Our target is a toxin from Cyanobacteriota, with this sequence: MSRYILTTPAKEDIKDIITYIARYNSGSARKFKDKIKQQCKLLASFPDMGQSCDHFEVGLRSFPLDNYLIFYRSISNGVEIVRVLSGYRDLETLFSVDGD

We start from a 91-residue minibinder: QQISFDDNVSDKDLKRLVKEVIKLMRKNGLSQEYIDIMKEAAKEIKNMDFTSRMQLKQLLQFAIYFLKNGDVEGAKRVARAIEVIIERVKQ

The two are predicted to dock like this:
Amino acid sequence: MSRYILTTPAKEDIKDIITYIARYNSGSARKFKDKIKQQCKLLASFPDMGQSCDHFEVGLRSFPLDNYLIFYRSISNGVEIVRVLSGYRDLETLFSVDGD
Amino acid sequence: QQISFDDNVSDKDLKRLVKEVIKLMRKNGLSQEYIDIMKEAAKEIKNMDFTSRMQLKQLLQFAIYFLKNGDVEGAKRVARAIEVIIERVKQ
Repeated sequence: MSRYILTTPAKEDIKDIITYIARYNSGSARKFKDKIKQQCKLLASFPDMGQSCDHFEVGLRSFPLDNYLIFYRSISNGVEIVRVLSGYRDLETLFSVDGD
Repeated sequence: QQISFDDNVSDKDLKRLVKEVIKLMRKNGLSQEYIDIMKEAAKEIKNMDFTSRMQLKQLLQFAIYFLKNGDVEGAKRVARAIEVIIERVKQ
């Protein structure tokens, strides 16, 4: 059975997002919590459906959820969720190493 | 009382989503190969268990999302995931 594992940074990313949303709407925070769970299960079942991020790290993939990107990699029994970051700005920060 | 969430994976509802994906694939110029994957998915719906039907629904919704946003490559990857479901069902 395919499973997903959250890294410590991914757990922290998710907590921060839920906390942020809950300041404005607790119902939306609960909906996001359910969405991220469902999405991680889907990625564990179909690990190749995310966009390859090999330019930044071989084997890393990303998949959108709302205004966020889920970054993950395949493992032998599913996927490991590495980060959950907001939009374009977080992407540039994450991948703004001095390498073209 | 159960909300109709489980009933939303009926053959009729899933086939409607497949038709919408095919329409959007043609609009975005995807090759016949991807349209054929969707047609085969529709053919196999009656043979899918509940888990496979829920996965198919989620994937069809993401295909629609990607295609409406012009993300053809995302839609192709989702179509390949749908092909995996089809292969599992046929085994």

The site runs from a helical stretch of the target, including Lys35, Gln39 and Leu42, through a loop carrying Phe46 and Met49, to a strand with Phe63 and Pro64. The binder covers this largely hydrophobic surface with its third and fourth helices. Every structure and binding outcome here comes from a model, and none is measured. Edits are always to the binder, and we compare each mutant with the parent sequence, the best design up to that point.

We first evaluate Thr51Glu, in helix 3, and the prediction is strongly favorable. Neither threonine nor glutamate keeps steady contact with the target, so the contacts do not explain this large gain. Glu51 joins the parent sequence.

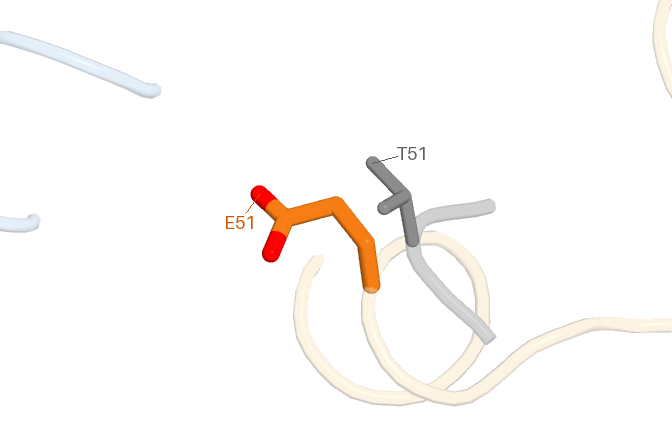
Thr51Glu, with the old side chain gray and the new one orange; target residues, blue in these close-ups, are too distant to appear here. Here and below, any dashes link polar atoms that lie close in one sampled model; only those that persist from model to model count as bonds in the text.

From what the model says, Val84Gln in helix 4 likely enhances binding. Both side chains rest against target Phe46. Glutamine may preserve that contact through its methylene groups while offering a polar tip to water. We keep Gln84.

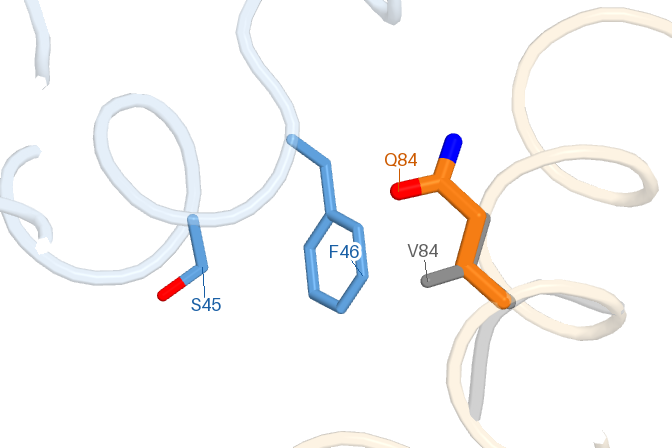
Val84Gln beside target Ser45 and Phe46.

Together, Gln58Lys, Leu59Arg and Ala81Gly are a large predicted loss for binding. The model cannot place this mutant reliably. In the parent sequence, binder Gln58 only grazes the target, but Leu59 sits among target Leu42, Phe46 and Met49, and binder Ala81 also meets that phenylalanine. Burying a charge could be costly, and glycine could loosen helix 4, though we cannot separate the effects. We keep none of them.

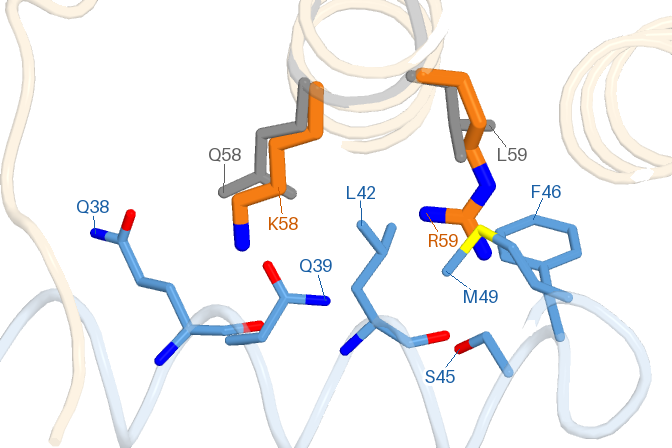
Leu59Arg and Gln58Lys, overlaid on the parent pose, with target Gln38, Leu42, Phe46 and Met49.

All told, the Gln55Trp mutant is predicted to bind more weakly. From helix 3, glutamine touches target Leu42 and Phe46 and hydrogen-bonds to Ser45. Tryptophan retains the hydrophobic contacts and reaches target Lys41, but loses the bond. Its bulky ring may fit this spot poorly, and Gln55 stays.

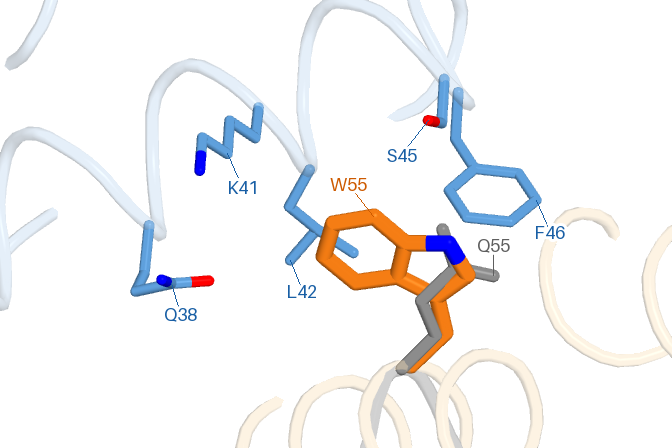
Gln55Trp with target Lys41, Leu42, Ser45 and Phe46.

For Phe5Asn, in the binder's N-terminal loop, predicted binding moves neither up nor down. Phenylalanine leans on target Lys35, while asparagine finds no lasting partner. That ring contact seems to be worth little, and the parent sequence stands.

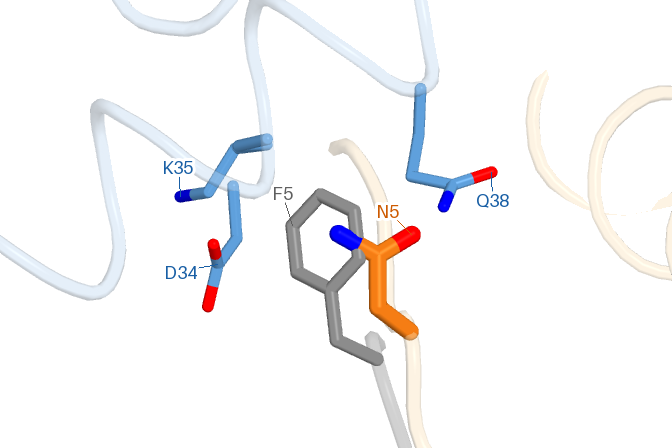
Phe5Asn near target Asp34, Lys35 and Gln38.

In the presence of Gln2Arg, Phe62Val and Phe66Met, modelled binding appears diminished. Both helix 3 positions still touch target Phe63, but position 62 loses target Gln39 and Leu42, and position 66 loses target Pro64. Position 2 gives up a faint contact with target Asp66. Reduced aromatic coverage is a plausible cause, although no edit is tested alone. We leave all three behind.

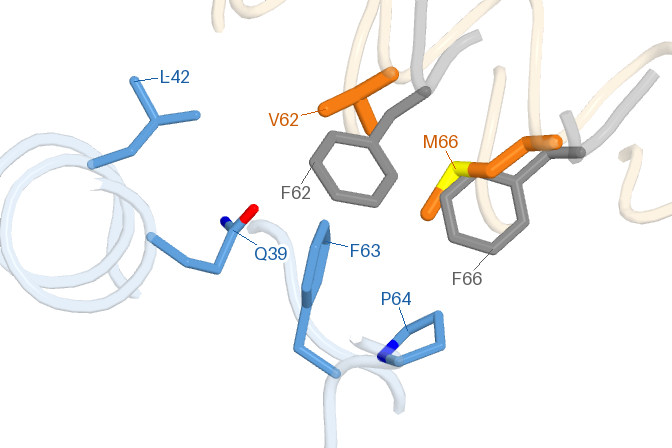
Phe62Val and Phe66Met with target Gln39, Leu42, Phe63 and Pro64.

We evaluate Gln84Lys, and the computed call is neutral. Lysine stays against target Phe46 and adds a salt bridge to Asp48. Such a pair may barely repay the cost of taking its charges out of water. We stay with glutamine.

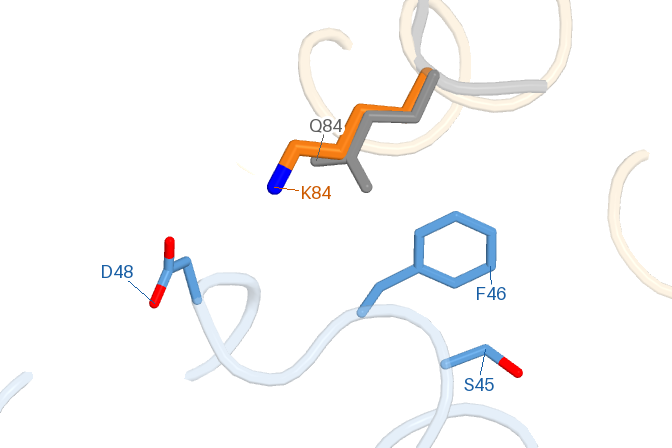
Gln84Lys with target Ser45, Phe46 and Asp48.

According to the model, combining Leu59Trp, Phe62Tyr and Arg77Met likely diminishes binding a great deal. No dependable arrangement of the complex emerges. The larger side chains might crowd the area around target Leu42, and methionine cannot reproduce the hydrogen bonds from binder Arg77 to the backbone of target Met49 and Gly50. Any of these could contribute, and we set the mutant aside.

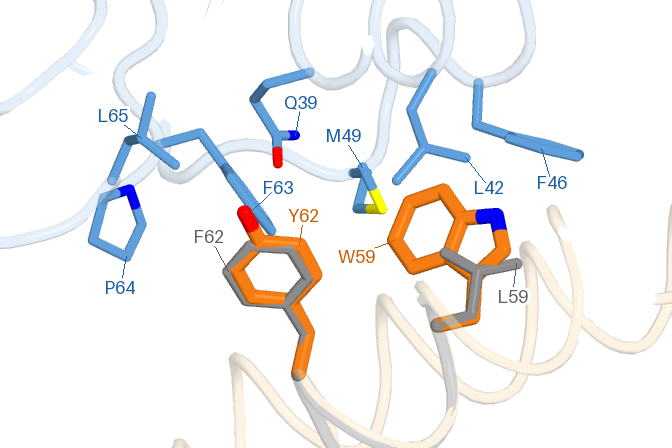
Phe62Tyr and Leu59Trp, laid onto the parent pose, with target Leu42, Phe46, Met49 and Phe63.

Gln1Ser is binding-neutral in the prediction. At the tip of the binder's chain, glutamine has no stable partner, and serine merely brushes target Asp66. The parent sequence is unchanged.

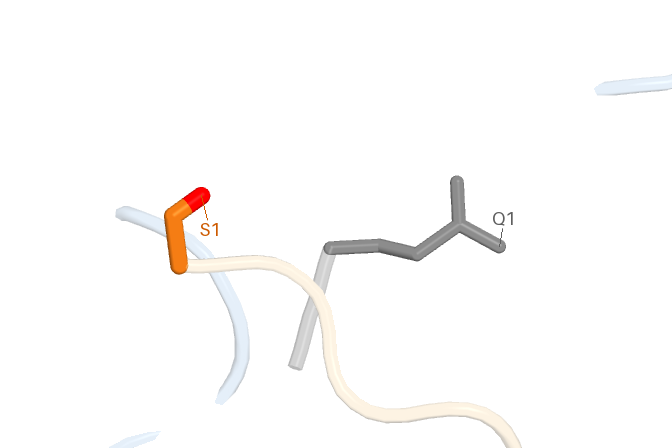
Gln1Ser, with the old binder laid onto the new pose and no target residue near enough to draw.

On balance, the Gln58Ser mutant is expected to bind about the same. Glutamine skims target Gln38 and Leu42 from helix 3, and serine skims only Leu42, so there is probably little to lose by shortening it. We do not adopt the edit.

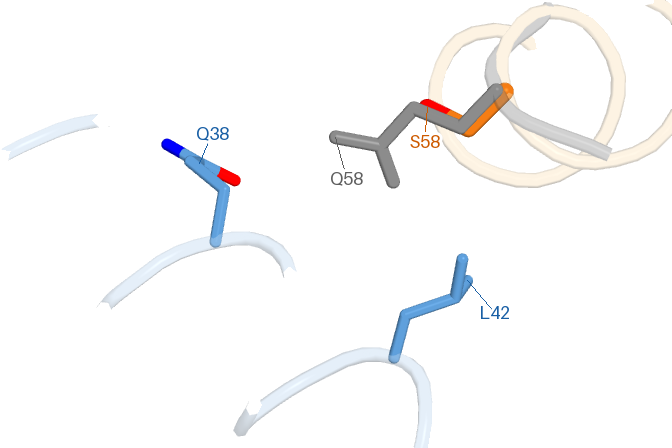
Gln58Ser opposite target Gln38 and Leu42.

Take Gln1Ser, Phe5Leu and Gln58Met together, and the direction of predicted binding is upward. Binder Ser1 now hydrogen-bonds to target Lys35 and Asp66. Leu5 reaches target Asp34 and Gln38 as well as Lys35, and Met58 settles against target Gln38 and Leu42, where glutamine made only glancing contact. The binder's unedited Gln2 and Ile3 also come to rest on target Leu65.

The whole N-terminal loop seems better seated, and methionine's flexible, nonpolar chain should suit a leucine neighbor. Since Gln1Ser alone is neutral, the gain appears to need at least one of its companions, but we cannot say which. All three enter the parent sequence.

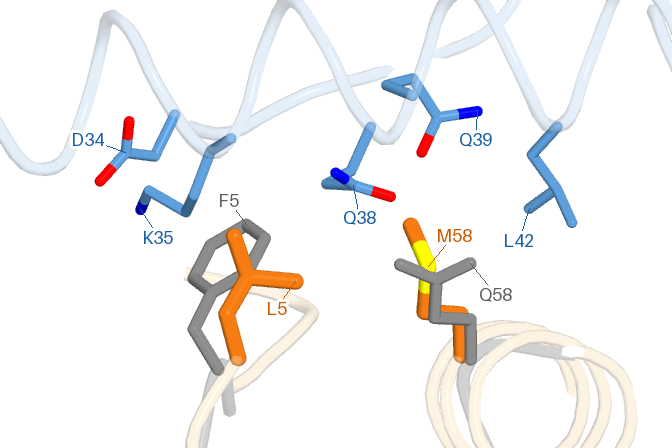
Phe5Leu and Gln58Met with target Asp34, Lys35, Gln38 and Leu42.

With Gln2Ile, Gln55His and Ile85Arg present, computed binding appears sharply diminished. There is no trustworthy pose to inspect. In the parent sequence, binder Gln2 hydrogen-bonds to the backbone of target Asp66, Gln55 bonds to target Ser45, and Ile85 lies against target Phe46. Disturbing these separate parts of the interface at once may be too much, and we drop the set.

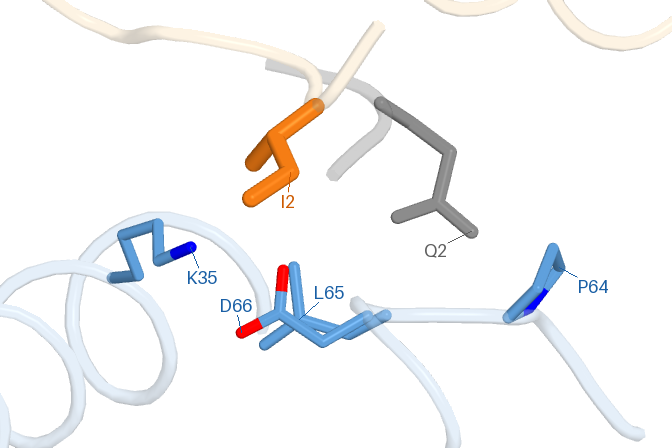
Gln2Ile, superimposed on the parent pose, with target Lys35, Pro64, Leu65 and Asp66.

Next we evaluate Leu5Ser, Leu59Tyr and Ile85Trp, and the model's call is strongly unfavorable. It finds no convincing way to dock the mutant. Serine offers less surface to the target helix than leucine does, while two large rings may compete for room around target Phe46. The blame cannot be divided, and the parent sequence stands.

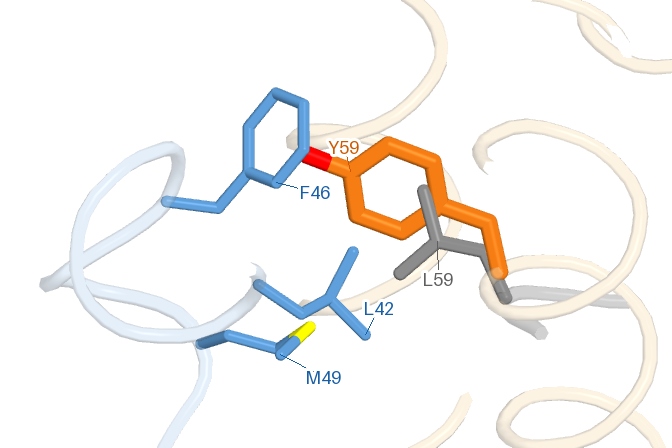
Leu59Tyr, overlaid on the parent pose, among target Leu42, Phe46 and Met49.

The model suggests that Ile85Lys, in helix 4, likely has little effect on binding. Lysine still touches target Phe46, presumably through its hydrocarbon stem. Around it, binder Arg88 gains contact with that ring and a hydrogen bond to the backbone of target Ser45. Binder Ala81 reaches target Met49, while binder Gln55 slips off the ring. These shifts may cancel out, and we retain isoleucine.

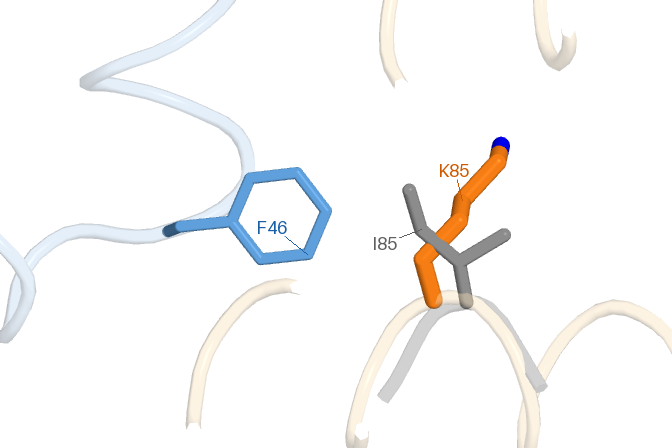
Ile85Lys beside target Phe46.

As a group, Met58Ile, Tyr65Phe and Val78Met are predicted to be binding-neutral. Isoleucine keeps the contacts with target Gln38 and Leu42, and either ring at position 65 hardly reaches target Pro64. Methionine at 78 adds target Phe63 to valine's contact with Met49. However, binder Gln55 loses its bond to target Ser45, and binder Leu59 parts from target Phe46. It looks like an even trade, and we carry none forward.

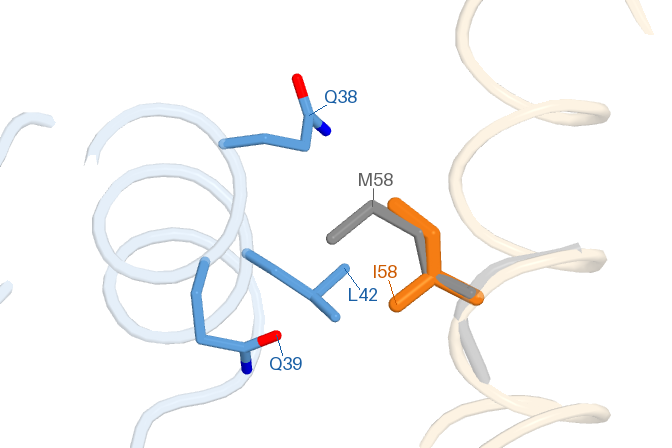
Met58Ile with target Gln38, Gln39 and Leu42.

All told, the Gln55Met mutant binds about the same in the model. Methionine holds on to target Leu42 and Phe46 without the hydrogen bond to Ser45. That bond therefore seems dispensable, which points to size or shape as tryptophan's earlier problem. Glutamine remains.

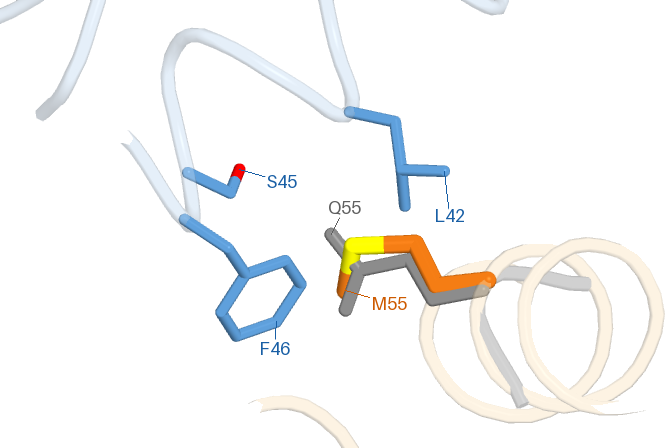
Gln55Met with target Leu42, Ser45 and Phe46.

For Leu59Val, Ala81Gln and Gln84Trp, the direction of predicted binding is steeply downward. The binder's placement becomes uncertain. All three positions meet target Phe46 in the parent sequence, so shortening one side chain and enlarging the others may spoil the fit around that ring. We discard the combination.

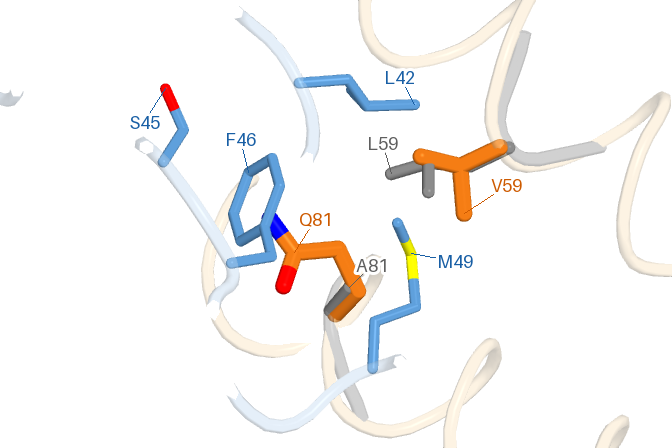
Ala81Gln and Leu59Val, laid onto the parent pose, with target Leu42, Ser45, Phe46 and Met49.

In the presence of Val78Tyr, modelled binding appears greatly diminished. This single edit in helix 4 leaves the model without a reliable complex. Valine nestles against target Met49, and flexible methionine was tolerated here in a combination, so tyrosine's rigid, polar-tipped ring probably cannot be accommodated. We keep valine.

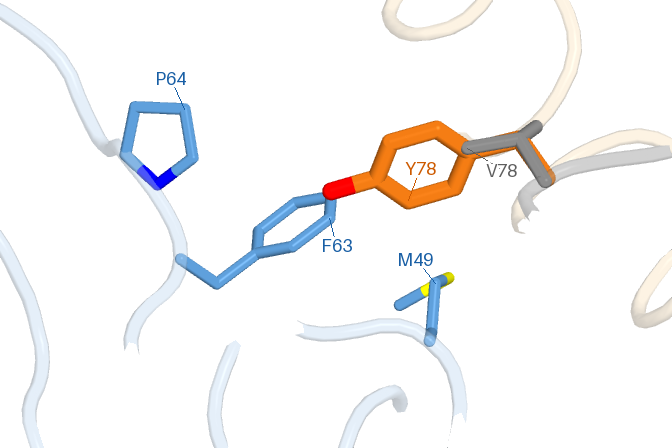
Val78Tyr, superimposed on the parent pose, with target Met49, Phe63 and Pro64.

The best design of the series carries Gln1Ser, Phe5Leu, Thr51Glu, Gln58Met and Val84Gln. It ranks far above the start in predicted binding, and its interface is modelled with confidence. Here is its sequence: SQISLDDNVSDKDLKRLVKEVIKLMRKNGLSQEYIDIMKEAAKEIKNMDFESRMQLKMLLQFAIYFLKNGDVEGAKRVARAIEQIIERVKQ

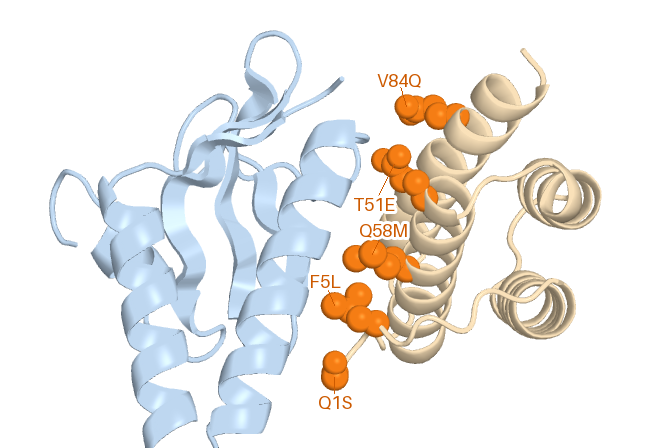
The final complex, with the target pale blue, the binder pale orange and the side chains that differ from the start as orange spheres.

So what does this target want? The predictions favor a close hydrophobic fit over its Leu42, Phe46, Met49 and Phe63. On the binder, that means leucine at 59, phenylalanines at 62 and 66, a modest nonpolar side chain at 78 and alanine at 81, with Arg77 bonding to the target's loop backbone. Most of that evidence comes from combined edits. They also favor Ser1, Leu5 and Met58 as a set, glutamine or lysine at 84, and glutamate at 51 for reasons the contacts do not reveal.

There is some freedom at binder position 55, which accepts glutamine or methionine, and at 85, which accepts isoleucine or lysine. The predictions argue against big rings at 55 and 78, and against combinations that strip the aromatics from 62 and 66 or replace Leu59. An added salt bridge or hydrogen bond is, by itself, no assurance of better predicted binding.